The target is a DUF3024 domain-containing protein from Gammaproteobacteria.

Target sequence: MSQYTFPVTPQLNAISEFLSEAHARIQQNFTTINPVVGINQQMRASGIPADVITIDCLTSNRRILIILHDSTPDVARYQFGKRDRDPEKAYREIALNALTADQLYQWMGEYFSE

Starting nanobody, numbered sequentially along the chain: QVQLVESGGGSVQPGGSLRLSCVVSGYGFYTILLGWFRQVPGKGLEWVSGILGDGSSTYYADSVKGRFTISQDNAKNTVYLQMNSLKPEDTAMYYCAAFVLIRSRFVFRDYWGKGTQVTVSS

In silico complex, binder last:
């Protein structure tokens, strides 16, 4: 159900480019981690000015969920969790300019390797 | 499987206040974001305010910023919209909406209440 039917915000575009780089690096350096990235714009279709990014690891059944809300364009909210249950931790915040390809690579390598 | 029921609407004079409530019920879901929308007759839905499901962040449309406050019960069953300094242009049908993750199918869904009327008139 992840389709790009709405314009991509600058925040979503930047994170998507970093995700592509981080994903490629994960595939080069890890043999058992093959993350799947999903972009969900269902909130935007309903008029909510936000997008959700999911990064799923099928082998560890883990998920990183990121919320980008237009009213707070300088930050992202995120949770580390599992694909088949509620997240166990509250949302955390990270400055958008700190959510680089290196940061995303580190998140995926560390959280999905466990 | 998810139901939203709004209450607290009514008539008030300009400058008055109202507090809307939205009770969320059901099972098998995880709430990502809750919010309020409004619709003036003859116009489209307008997003008003939102809150993350854990209550950690709130969001407001520019037209209500500083006048409206969204909040959530610690049990996460009820979301409130405190509306202060009401203006005639705030007159609308107000809808509660939830964007959720359905556990059994692992998909995202949005659910809507039936709405509660707010009328601000002199």
């Amino acid at each position: 159900m992840s389709q790009y039917t709405f314009p991509v915000t600058p925040q979503l575009n930047a994170i998507s480019e970093f995700l592509s780089e981080a994903h490629a690096r994960i595939q080069q350096n890890f043999t058992t981690i093959n993350p799947v990235v999903g972009i969900n714009q269902q909130m935007r279709a309903s008029g909510i000015p936000a997008d959700v990014i999911t990064i799923d690891c099928l082998t560890s059944n883990r998920r990183i969920l990121i919320i980008l809300h237009d009213s707070t364009p300088d930050v992202a909210r995120y949770q580390f969790g599992k694909r088949d249950r509620d997240p166990e931790k509250a949302y955390r915040e990270i400055a958008l300019n700190a959510l680089t390809a290196d940061q995303l690579y580190q998140w995926m390598g560390e959280y999905f390797s466990e | 499987q998810v139901q939203l029921v709004e209450s607290g609407g009514g008539s008030v004079q300009p400058g008055g206040s109202l507090r809307l409530s939205c009770v969320v019920s059901g099972y098998g879901f995880y709430t990502i974001l809750l919010g309020w929308f409004r619709q003036v007759p003859g116009k489209g839905l307008e997003w008003v305010s939102g809150i993350l499901g854990d209550g950690s962040s709130t969001y407001y449309a520019d037209s209500v910023k500083g006048r409206f406050t969204i909040s959530q019960d610690n049990a996460k069953n009820t979301v409130y919209l405190q509306m202060n300094s009401l203006k005639p242009e705030d007159t609308a049908m107000y809808y509660c909406a939830a964007f959720v993750l359905i556990r059994s199918r692992f998909v995202f869904r949005d659910y809507w209440g039936k709405g509660t009327q707010v009328t601000v008139s002199s």

All structures and substitution effects described here are computational predictions, not measurements.

## Candidate 1: positions 103 and 106

With R103K/F106G in CDR3, predicted affinity is higher than for the starting nanobody. Lys103 keeps the arginine's salt bridge to target Asp86 and adds packing against Asp84 and Arg85 in the same loop. Gly106 gives up the phenylalanine's packing on target Arg63, Arg83 and Asp84. This charged surface may suit a flexible cation better than a bulky ring, although the two effects cannot be separated. The candidate becomes the working design.

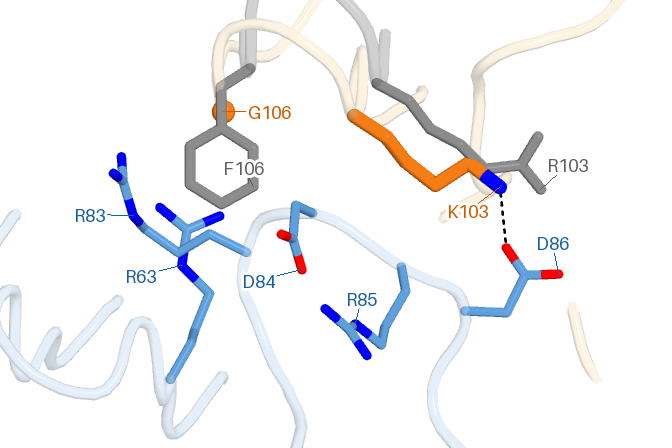
R103K/F106G beside target Arg63 and Arg83 to Asp86, with old side chains in gray, new ones in orange and target residues in blue. Throughout, dashed lines are the polar contacts of just the one model drawn; the text follows the consensus of the predictions, so the two can differ.

## Candidate 2: position 103

K103M lowers predicted affinity. Methionine lies along target Asp84, Arg85 and Asp86, but being neutral, it cannot form the salt bridge. Since the packing survives, the missing charge is the likely cause, and Lys103 stays.

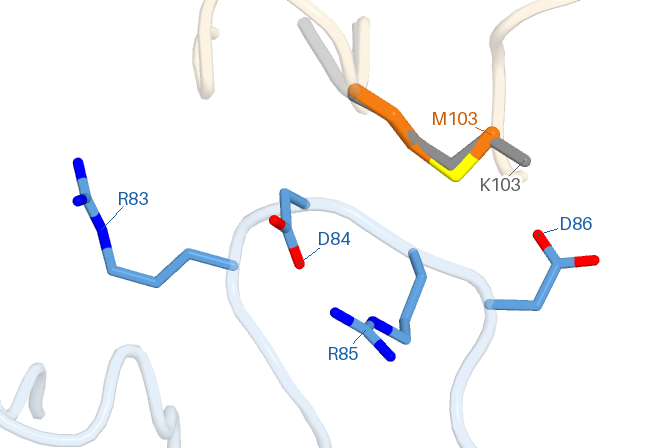
K103M beside target Arg83, Asp84, Arg85 and Asp86.

## Candidate 3: positions 59 and 108

Y59S/F108T gives a far lower predicted affinity and is discarded. In the working design, CDR2 Tyr59 rests on target His69 and Thr72, while CDR3 Phe108 packs against Thr54 and Leu65 and hydrogen-bonds to Gln42 through its backbone. Small polar residues probably cannot cover these surfaces, but the candidate has no reliable docked structure to show which loss matters.

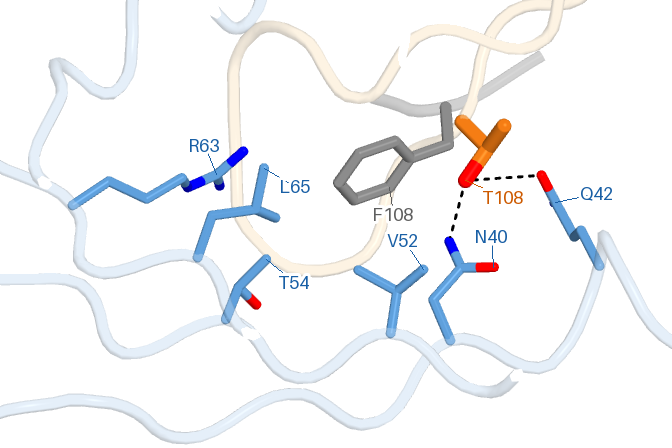
F108T near target Asn40, Gln42, Val52, Thr54 and Leu65.

## Candidate 4: positions 59 and 99

Predicted affinity is also far lower for Y59T/F99N, which is dropped. It removes the Tyr59 ring from target His69 and Thr72, and the CDR3 Phe99 ring from helical Gln42 and Met43. Asparagine is a poor nonpolar partner for methionine, though with the binder's placement uncertain, neither substitution can be singled out.

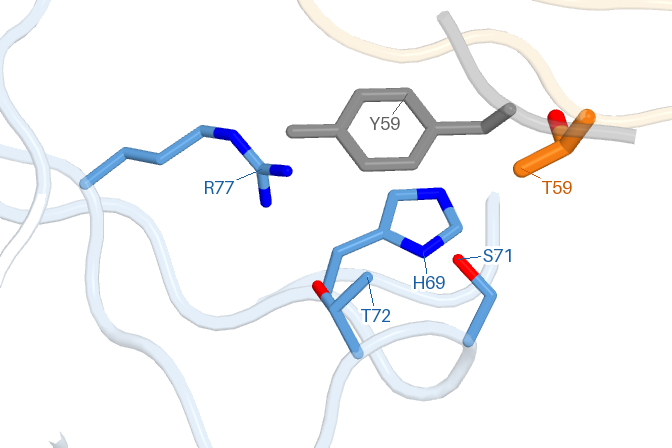
Y59T near target His69, Ser71, Thr72 and Arg77.

## Candidate 5: positions 56, 101 and 109

S56G/L101I/R109S raises predicted affinity and becomes the working design. All three sites are peripheral. CDR2 Ser56 and CDR3 Arg109 only graze target Tyr91 and Gln42, respectively, and their replacements make no lasting contact. Ile101, like the leucine, just brushes target Arg63 and Arg83.

Elsewhere, binder Tyr30 gains packing on target Arg85 but loses a hydrogen bond to Gln79, and binder Ile32 reaches Met43. Binder Tyr59 trades contact with Thr72 for a hydrogen bond to Arg77, and Phe108 loses its backbone bond to Gln42. The benefit may be indirect; these mixed shifts do not clearly explain it.

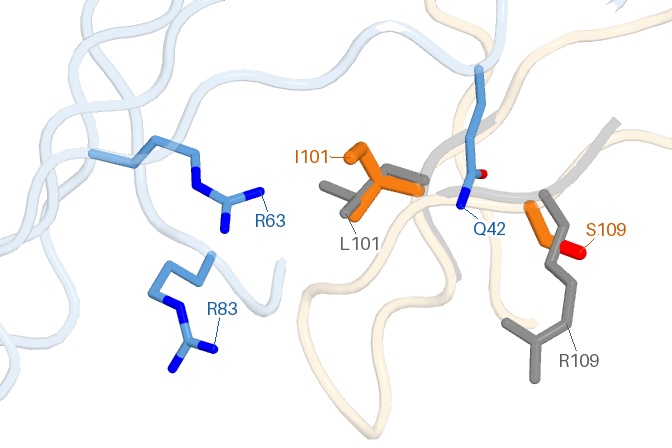
L101I and R109S near target Gln42, Arg63 and Arg83.

## Candidate 6: positions 29, 54 and 103

For F29W/D54N/K103F, predicted affinity is lower, so the working design stands. CDR1 position 29 hardly reaches target Asp86 with either ring. In CDR2, Asp54 packs on target Ala90 and Tyr91 and hydrogen-bonds to the Tyr91 backbone, whereas Asn54 bonds to the Pro87 backbone instead. Phe103 forfeits the Asp86 salt bridge, as methionine did, which plausibly contributes. CDR1 gains some contacts, but the backbone bonds from binder Arg105 and Gly106 to target Arg83 and Arg63 disappear.

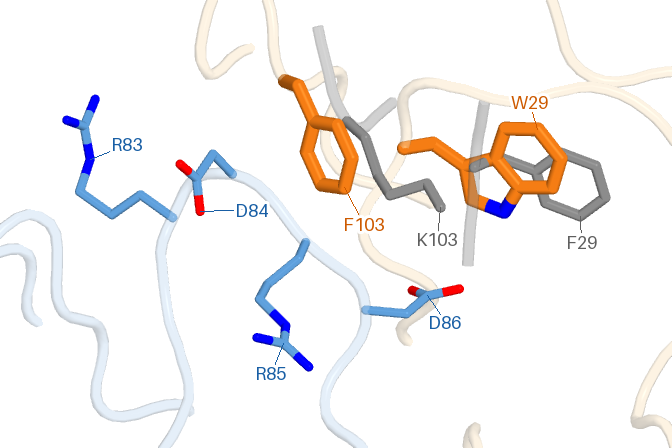
K103F and F29W near target Arg83, Asp84, Arg85 and Asp86.

## Candidate 7: positions 57 and 106

S57A/G106L yields a much lower predicted affinity and is not kept. Alanine lacks the hydroxyl with which CDR2 Ser57 hydrogen-bonds to target Arg77. Leu106 packs on target Arg83, but the backbone bond from position 106 to Arg63 is lost, along with that from binder Arg105 to Arg83. Glycine may let CDR3 approach more closely, although the Ser57 loss could also explain the result.

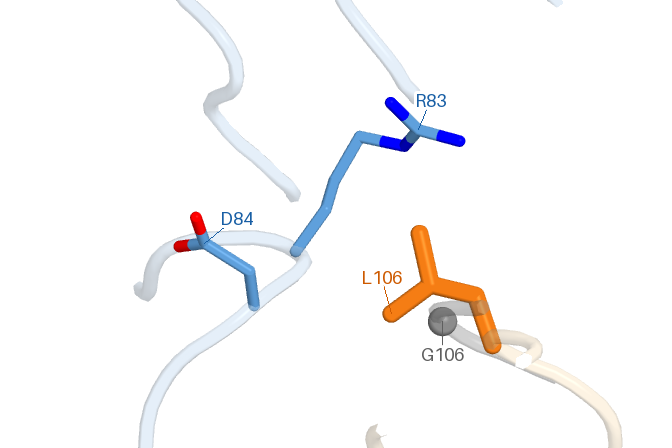
G106L beside target Arg83 and Asp84.

## Candidate 8: position 108

F108L leaves predicted affinity essentially unchanged. Phenylalanine packs on target Asn40, Val52 and Thr54, and leucine on Asn40 and Gln42. A sizeable aliphatic side chain therefore appears to serve as well as a ring. With no clear gain, the working design retains Phe108.

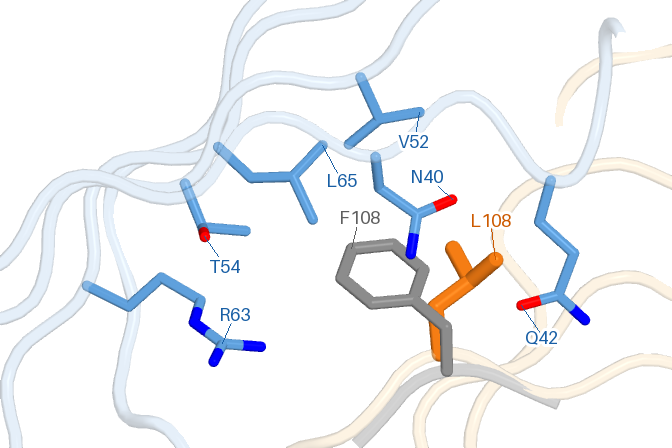
F108L among target Asn40, Gln42, Val52 and Thr54.

## Candidate 9: positions 30 and 108

Under Y30I/F108G, predicted affinity is far lower, and the candidate is set aside. Isoleucine replaces the CDR1 tyrosine that lies across target Arg85, Asp86 and Pro87, while glycine removes the side chain covering Asn40, Val52 and Thr54. No dependable binding arrangement emerges, and either loss of packing could be responsible.

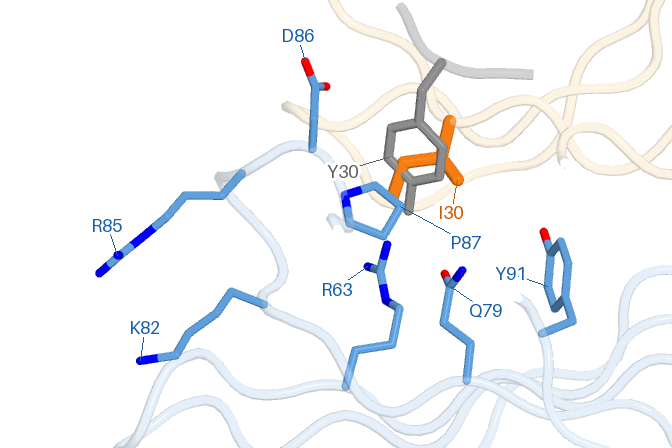
Y30I near target Lys82, Arg85, Asp86 and Pro87.

## Candidate 10: positions 99, 103 and 108

F99L/K103N/F108L sharply lowers predicted affinity and is abandoned. Its docking is too uncertain to assign contacts. Because F108L alone is neutral in this working design, suspicion falls on removing the Phe99 ring from target Met43, removing the positive charge facing Asp86, or the combination.

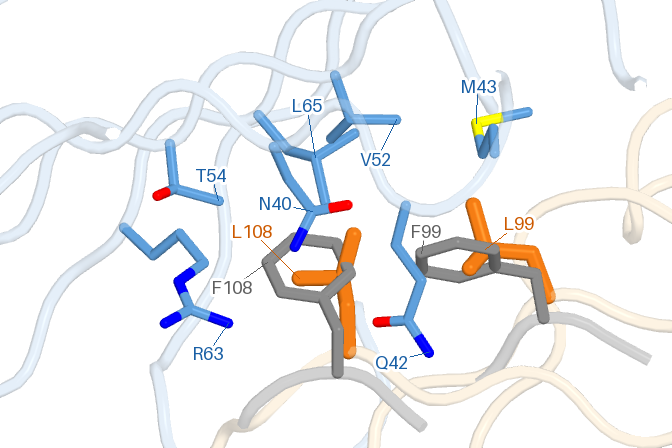
F108L and F99L near target Asn40, Gln42, Met43 and Val52.

## Candidate 11: position 33

Predicted affinity is higher with L33Y in CDR1. Leucine scarcely reaches target Met43 and Ile48, whereas tyrosine packs against both. The larger ring apparently fills space over this hydrophobic patch, outweighing the loss of binder Ile32's contact with Met43 and binder Tyr59's hydrogen bond to Arg77. Tyr33 joins the working design.

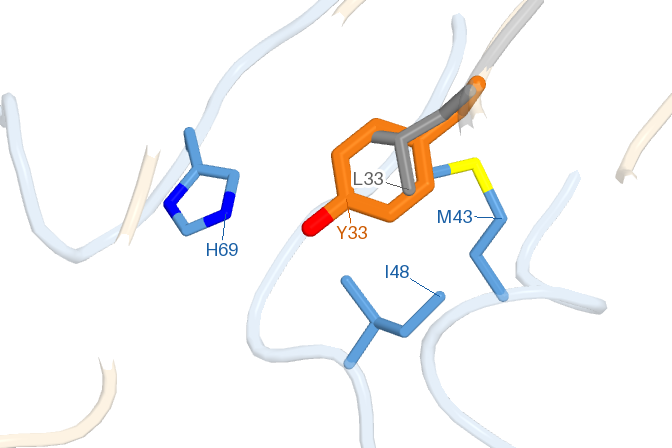
L33Y beside target Met43, Ile48 and His69.

## Candidate 12: positions 33 and 54

Y33H/D54G has a far lower predicted affinity and goes no further. His33 still contacts target Met43 and Ile48, though with a smaller, more polar ring. Gly54 loses the packing on target Ala90 and Tyr91 and the bond to the Tyr91 backbone. Binder Leu52 also shifts from Tyr91 to Ile67, and Ile32 regains Met43. The contacts point toward a loosened CDR2, but histidine may share the cost.

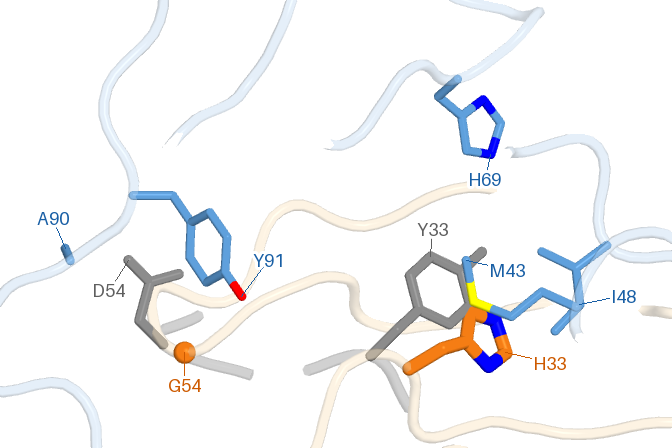
Y33H/D54G near target Met43, Ile48, Ala90 and Tyr91.

## Candidate 13: positions 56 and 108

Combining G56S/F108L gives higher predicted affinity, and both are carried forward. The restored Ser56 lightly touches target Arg77 and Tyr91, where glycine had no stable contact. Leu108 keeps target Asn40 and Val52 and exchanges Thr54 for Gln42, while binder Tyr30 gains a hydrogen bond to the Lys82 backbone. F108L was neutral earlier, so the gain may reflect Ser56, the pairing, or the background that now contains Tyr33.

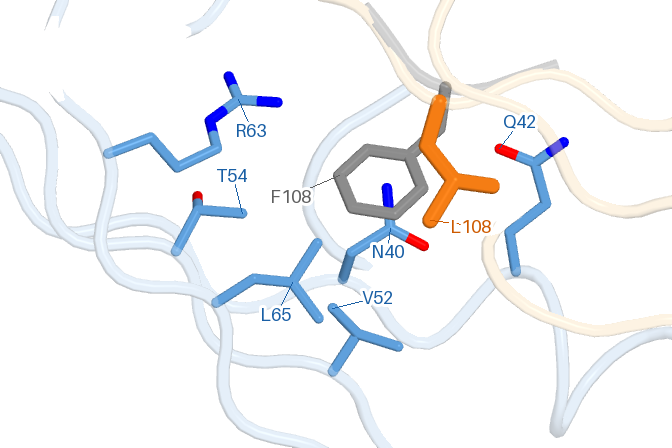
F108L among target Asn40, Gln42, Val52 and Thr54.

## Candidate 14: position 59

With Y59K, predicted affinity is lower, and Tyr59 is retained. Lysine still packs on target His69 and even adds a hydrogen bond to Thr72, but binder Trp47 loses His69 and Leu108 loses Val52. The aromatic ring may help seat the binder, consistent with the poor results of the earlier pairs containing Ser59 or Thr59.

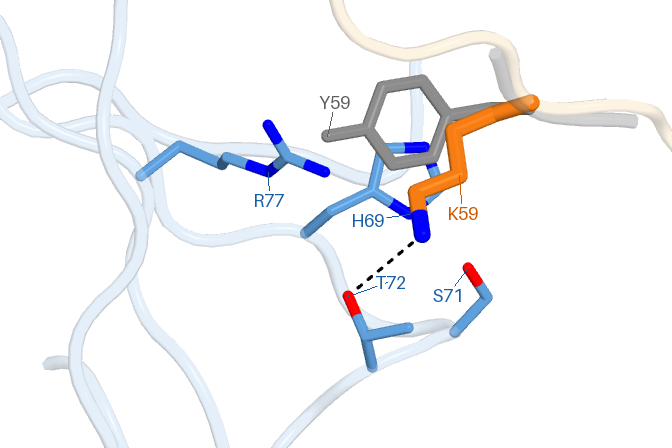
Y59K beside target His69, Ser71, Thr72 and Arg77.

## Candidate 15: positions 33, 57 and 99

Y33L/S57Y/F99Y brings a much lower predicted affinity and is rejected. Leu33 keeps target Met43 but loses Ile48, undoing an earlier gain. Tyr57 replaces the serine's hydrogen bond to target Arg77 with packing on Arg77, Tyr91 and Glu93, and binder Tyr59 now bonds to Arg77. Tyr99 retains target Met43 and Ile48 and hydrogen-bonds to Ser46. The added contacts do not compensate; the reversion probably contributes, but the other shares are unknown.

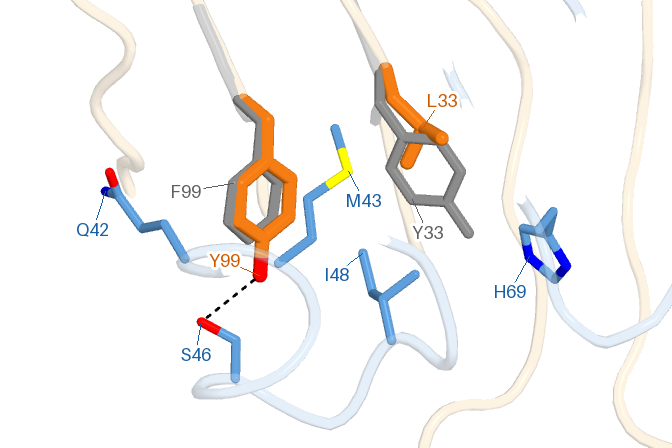
F99Y and Y33L near target Met43, Ser46 and Ile48.

## Candidate 16: positions 57 and 106

S57A/G106N results in lower predicted affinity, leaving the working design in place. Ala57 again loses the hydrogen bond to target Arg77. Asn106 packs on target Arg83 and hydrogen-bonds to Asp56 and Arg63, but binder Arg105 and Tyr30 lose their bonds to Arg83 and Lys82. The decline is milder than with Leu106, perhaps because asparagine suits this polar site better, although the backgrounds differ.

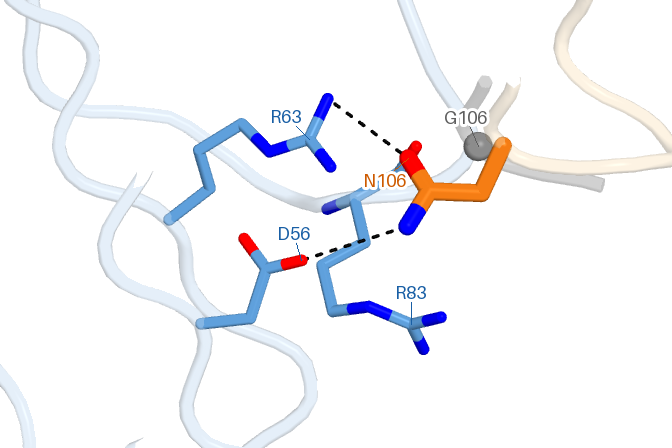
G106N beside target Asp56, Arg63 and Arg83.

## What the predictions favor

The best design is candidate 13, carrying L33Y/L101I/R103K/F106G/F108L/R109S. Its interface is confidently modelled, and its predicted affinity is far higher than at the start.

Final sequence: QVQLVESGGGSVQPGGSLRLSCVVSGYGFYTIYLGWFRQVPGKGLEWVSGILGDGSSTYYADSVKGRFTISQDNAKNTVYLQMNSLKPEDTAMYYCAAFVIIKSRGVLSDYWGKGTQVTVSS

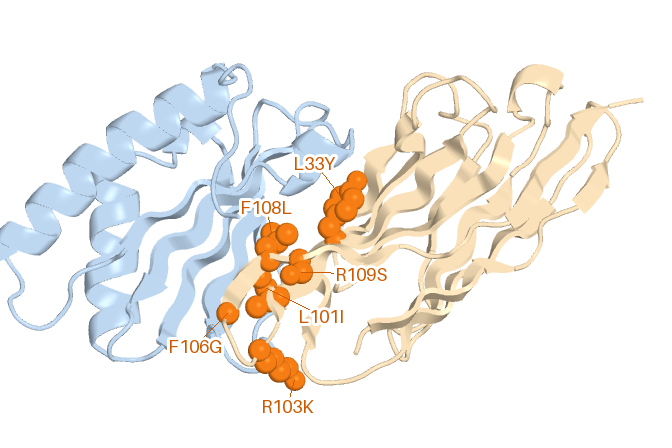
The final complex, with the target pale blue, the binder pale orange and side chains that differ from the start as orange spheres.

The predictions favor aromatic cover for the target's Met43 and Ile48, supplied by binder Tyr33 and Phe99, with framework Phe37 and Trp47 also on Ile48. They favor tyrosine at binder position 59 against target His69, and either leucine or phenylalanine at 108 against Asn40 and Val52. The target's charged loop appears to want a positive residue at 103, here lysine, paired with Asp86 and accompanied by Tyr30.

On less direct evidence, they favor Asp54 at the target's Tyr91 backbone, Ser57 at its Arg77, and a compact Gly106 that accommodates CDR3 backbone bonds to Arg63 and Arg83. They argue against neutralizing position 103 or removing the ring at 59 and, from combined substitutions only, against small residues at 99 or 108 and bulk at 57 or 106. A new hydrogen bond or extra packing is no assurance of higher predicted affinity when established contacts are lost with it.